# Side-chain changes in a minibinder for a PadR regulator

The target was a transcription regulator PadR N-terminal domain-containing protein from Bacillales.

Target sequence: MPRNDTIELGELTDSMLYILLALTEARHGYLIMQFVEELTNGRIKIGPASMYTIIKKLVNAQLIDPIDGDGKQKRYVITGQGRALVAEDLKRRQAIVDDARFILDGEGHR

Starting binder sequence: SREAIFARLEDFFLALAEERYEEALAAPDLNKFFEPLEELLREEGEKFLRENGLEIDEDVEKKATAIMWSVLEGFWDRVKAQRAANQ

All structures and effects on binding described here were computed, not measured.

## Along the binder's second and third helices

The first candidate carried Glu35Arg, which reversed a charge in the binder's second helix. The starting design served as the baseline, and because it could not be placed reliably on the target, the contacts of Glu35 and all its other residues were unknown. Computed binding went down. Arg35 had no dependable placement either, so no contact explained the loss.

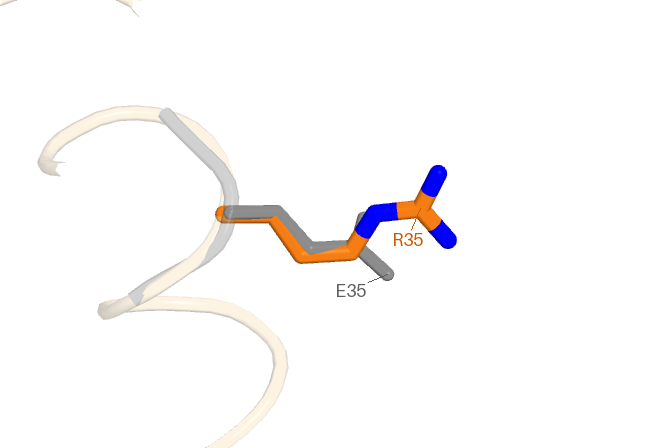
Glu35Arg, with the old binder laid onto the new pose, the old side chain gray and the new one orange; target residues, blue when drawn, were too distant to appear. Each close-up shows one of several predicted models, with close polar atoms joined by dashes; only those that persist from model to model count as bonds in the text.

The next candidate paired two mutations in the third helix: Thr65Ile removed a hydroxyl group, and Trp69Phe shrank an aromatic side chain. The predicted effect was negative. With the pose still uncertain, this candidate alone could not show which mutation mattered.

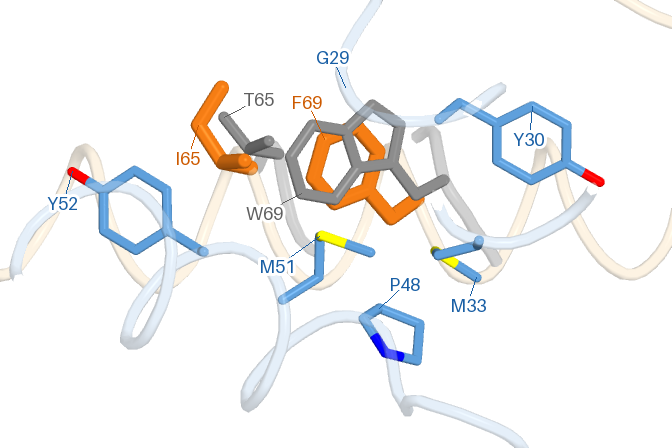
Trp69Phe and Thr65Ile, with target Gly29, Tyr30, Met33, Pro48, Met51 and Tyr52.

Glu61Ile replaced an acid near the start of the third helix with a branched hydrocarbon. It was predicted to be harmful. No reliable contacts emerged, although losing the charge was one possible cause.

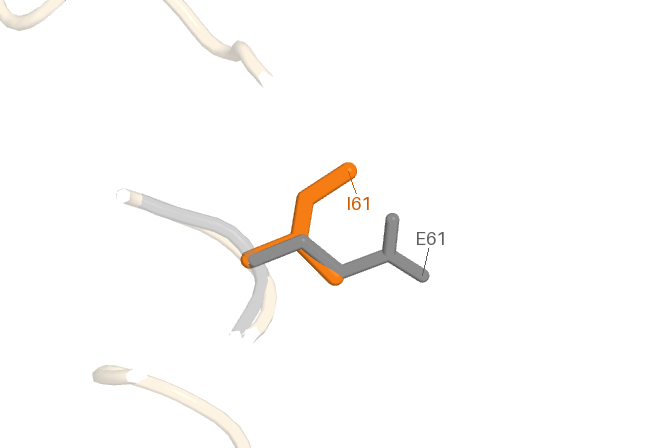
Glu61Ile, with the old binder overlaid on the new pose and no target residue near enough to draw.

Another candidate combined Trp69Phe with Trp76Tyr, giving smaller rings to two positions on the same face of the third helix. Computed binding fell relative to the baseline. Less aromatic surface may have meant poorer packing, but the model was too uncertain to show this.

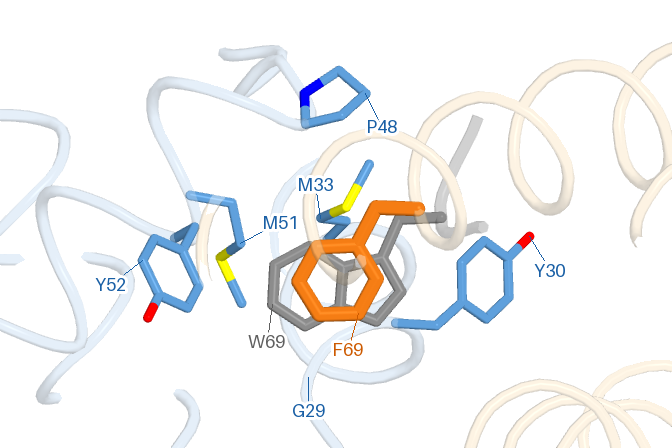
Trp69Phe beside target Gly29, Tyr30, Met33, Pro48, Met51 and Tyr52.

Asp29Glu lengthened an acidic side chain in a binder loop, while its companion Trp69Leu removed an aromatic ring system from the third helix. The pair had a negative predicted effect. The binder's placement remained unresolved, and the two contributions could not be separated.

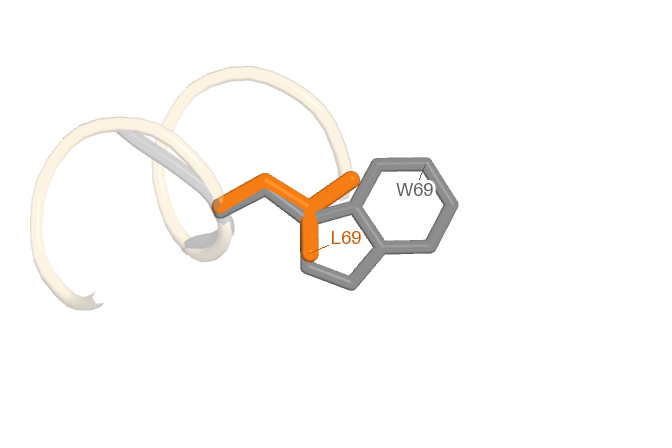
Trp69Leu, with the old binder superimposed on the new pose and no target residue within drawing range.

Leu72Lys put a flexible, positively charged side chain at a hydrophobic position in the third helix. Computed binding dropped, and there was no trustworthy pose to say why.

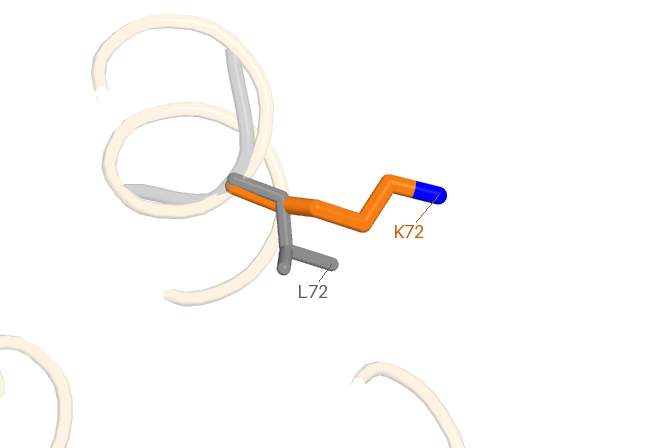
Leu72Lys, with the old binder laid onto the new pose and no target residue close enough to show.

In the second helix, Glu38Leu exchanged a binder carboxylate for a nonpolar group of similar size. The mutation was predicted to be harmful. Leucine's side chain cannot accept hydrogen bonds, which may have mattered, though its contacts could not be assigned.

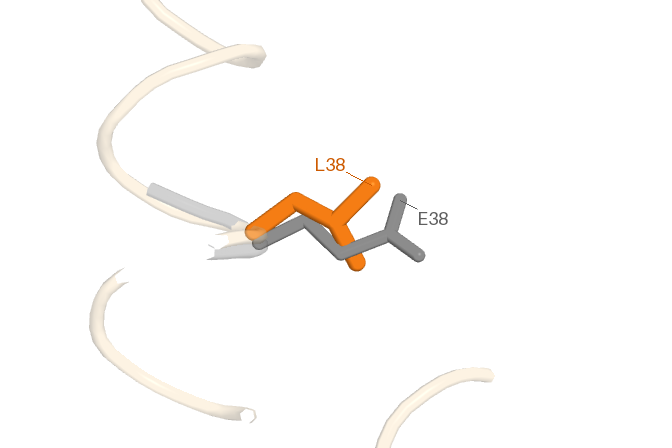
Glu38Leu, with the old binder overlaid on the new pose and no target residue in range.

Leu72Glu introduced a negative charge into the third helix. It was predicted to be harmless, with computed binding about level, and the starting design remained the baseline. Binder Glu72 lay against target Tyr30. Since lysine had fared worse here, the sign of the charge or the shape of the side chain seemed to matter more than polarity alone.

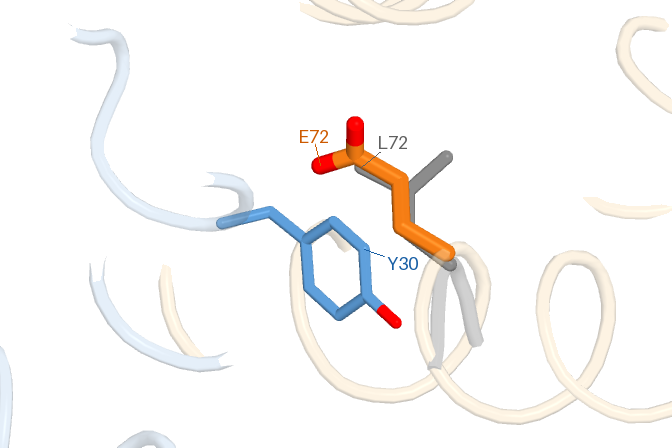
Leu72Glu with target Tyr30.

Trp69Phe was then tested alone, keeping an aromatic ring but giving up tryptophan's breadth and its ring NH. Computed binding went down. The pose was uncertain, but this mutation evidently carried a cost by itself, so the earlier pairs were no proof against Thr65Ile or Trp76Tyr.

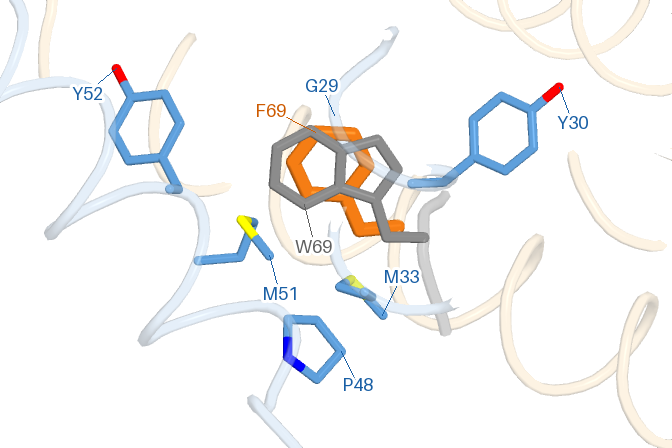
Trp69Phe among target Gly29, Tyr30, Met33, Pro48, Met51 and Tyr52.

Trp69Ala cut the same binder side chain back to a methyl group. The predicted effect was negative. Alanine suits helices well, so lost side-chain surface seemed a likelier cause than a weakened helix, though no dependable contacts confirmed it.

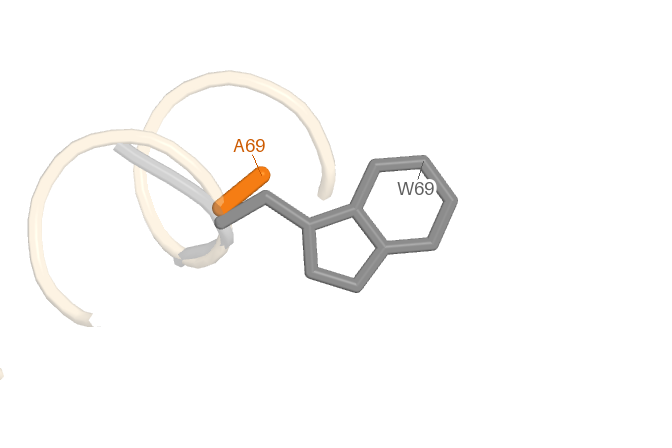
Trp69Ala, with the old binder superimposed on the new pose and no target residue near enough to draw.

Glu61Val placed a small, nonpolar residue early in the third helix. Computed binding declined, again without a settled pose. Like isoleucine, valine lacks a charge and branches next to the backbone, which helices tend to disfavor; either feature could have contributed.

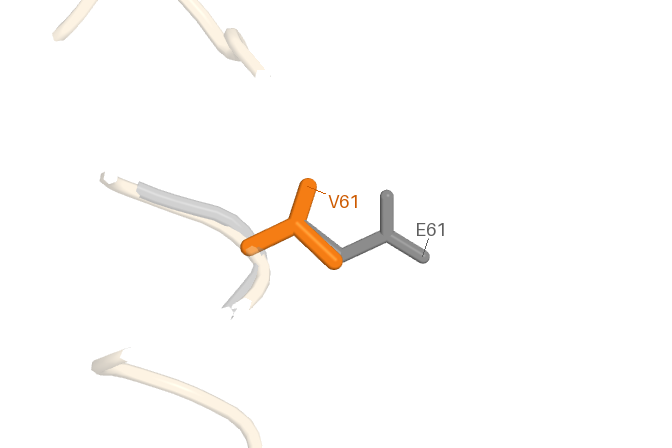
Glu61Val, with the old binder laid onto the new pose and no target residue in range.

Trp69Ile kept the binder position hydrophobic but exchanged flat rings for a compact, branched group. It was predicted to be harmful. Although the contacts were unreliable, every replacement of Trp69 had now fared poorly, suggesting that hydrophobicity alone was not enough.

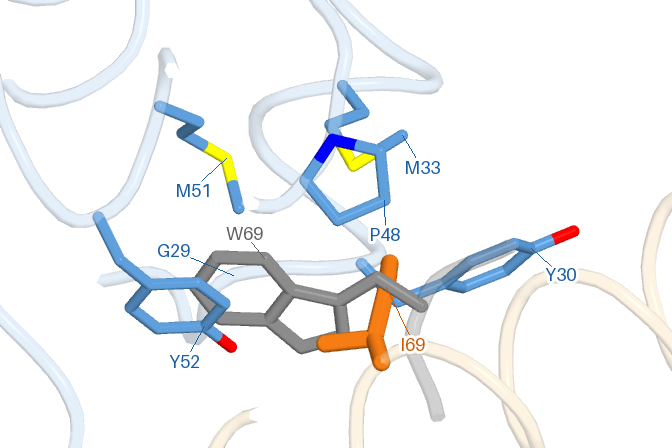
Trp69Ile with target Gly29, Tyr30, Met33, Pro48, Met51 and Tyr52.

The following candidate changed both helices: Arg42Lys retained a positive charge in the second, and Glu61Gln turned an acid in the third into a neutral amide. Together they lowered computed binding. This was consistent with a preference for an acid at binder position 61, but the pose was unclear and Arg42Lys could equally have been responsible.

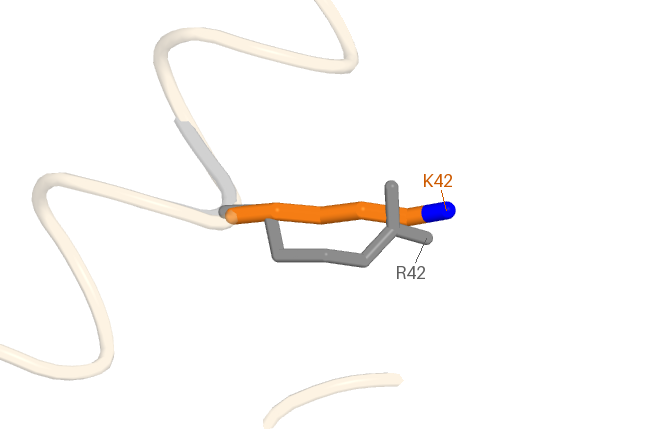
Arg42Lys, with the old binder overlaid on the new pose and no target residue close enough to show.

## Position 39 in the binder's second helix

Glu39Asp shortened a side chain by one methylene while keeping its negative charge. As elsewhere in the starting design, the old residue's partners were unknown. Computed binding went up sharply, and this candidate became the baseline.

Binder Asp39 formed a hydrogen bond to target His28 and rested against target Lys72 and Gln73, all of them loop residues. Because the charge was unchanged, geometry was the likely explanation. Aspartate holds its carboxylate closer to the backbone and has less flexibility to lose on binding, which may have helped the helix settle against these loops.

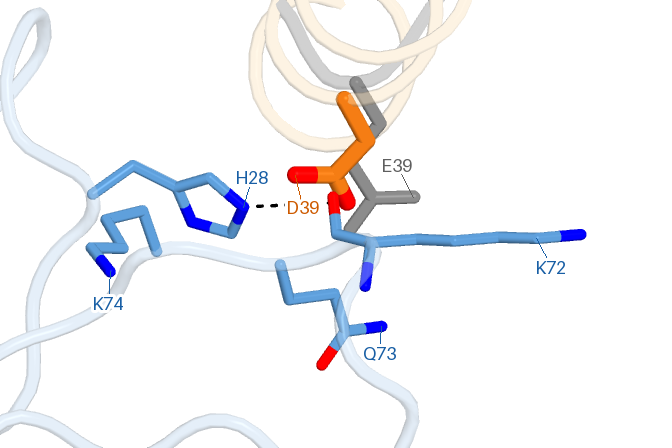
Glu39Asp with target His28, Lys72, Gln73 and Lys74.

## Beside target Tyr52

With Asp39 carried forward, Glu61Asp shortened an acid in the binder's third helix. In this baseline, Glu61 leaned against target Tyr52. The predicted effect was strongly positive, and the mutation joined the baseline.

Asp61 kept the packing and added a hydrogen bond to Tyr52. Tyrosine offers both a ring to lie against and a hydroxyl to bond with, and the shorter acid probably sat at a better distance to use both. The isoleucine and valine side chains tried earlier could not have made such a bond, although they were tested before Asp39 was present.

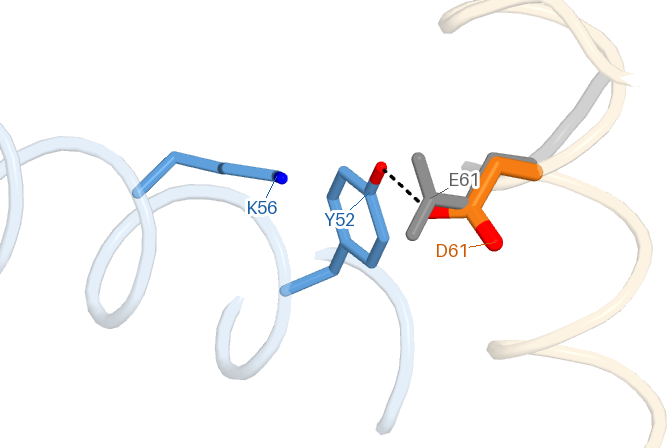
Glu61Asp with target Tyr52 and Lys56.

## Around target His28, Leu31 and Lys45

On the baseline containing both aspartates, Glu35Gly and Glu73Gly removed a side chain from each of the two helices. Binder Glu35 had contacted target His28 and Leu31. Binder Glu73 had formed a salt bridge with target Lys45, but also sat near the like charge of target Glu37. The pair was predicted to be helpful, and both mutations were kept.

Gly35 made a hydrogen bond to target His28 through its backbone, while Gly73 only grazed target Tyr30. Binder Asp39 also gained a hydrogen bond to the backbone of target Lys74. Removing Glu35 may have allowed a closer approach, which would fit the poor showing of bulky arginine there. Removing Glu73 sacrificed a salt bridge but may have relieved repulsion. Neither glycine was tested alone, so the gain could be credited only to the pair.

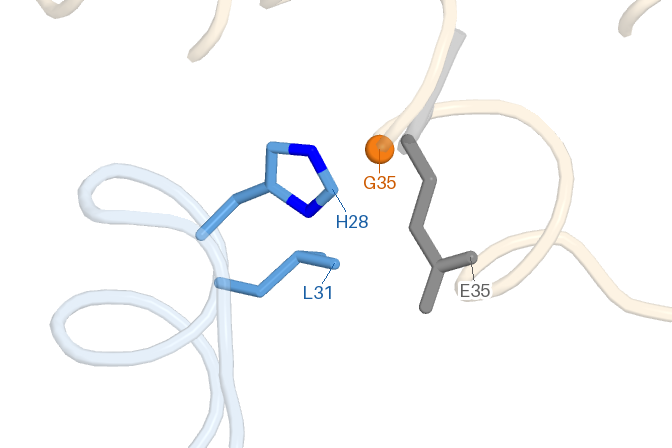
Glu35Gly with target His28 and Leu31.

## The interface as a whole

The best design carried Glu35Gly, Glu39Asp, Glu61Asp and Glu73Gly. Its computed binding was far above that of the start, and its interface was modelled with confidence.

Final binder sequence: SREAIFARLEDFFLALAEERYEEALAAPDLNKFFGPLEDLLREEGEKFLRENGLEIDEDVDKKATAIMWSVLGGFWDRVKAQRAANQ

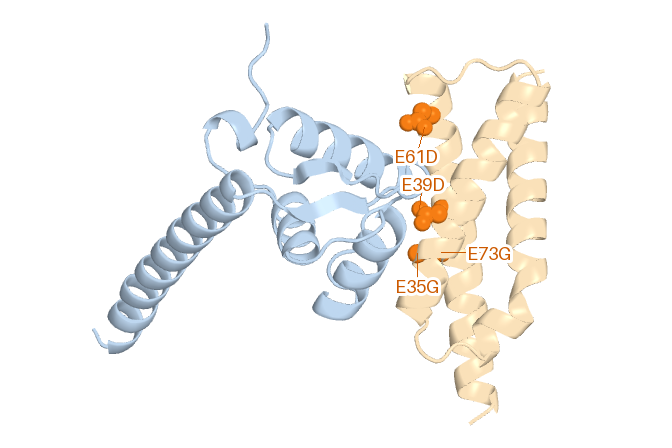
The whole final complex, with the target pale blue, the binder pale orange and the side chains that differ from the start as orange spheres.

The predictions favored a large aromatic residue at the center of the interface. In the final model, binder Trp69 lay across target Gly29, Tyr30, Met33, Pro48, Met51 and Tyr52, a largely nonpolar patch that smaller side chains probably could not cover as well. Binder Phe34, Leu72 and Trp76 gathered around target Tyr30, with Trp76 also hydrogen bonding to target Gln34. Binder Asn31, Thr65 and Ala66 touched target Leu31, Tyr52 and Pro48, respectively.

On either side of this patch, the predictions favored short acids: binder Asp39 for target His28 and the Lys74 backbone, and binder Asp61 for target Tyr52. Further hydrogen bonds joined binder Glu38 to the backbone of target Tyr30, and binder Lys62 to target Thr53. Glycines at binder positions 35 and 73 were favored as a pair.

The binder changes to avoid, by these predictions, were smaller residues at 69, arginine at 35, leucine at 38, isoleucine or valine at 61, and lysine at 72, where glutamate was tolerated. Computed binding was best with a central tryptophan flanked by short acidic side chains that could accept hydrogen bonds from the target.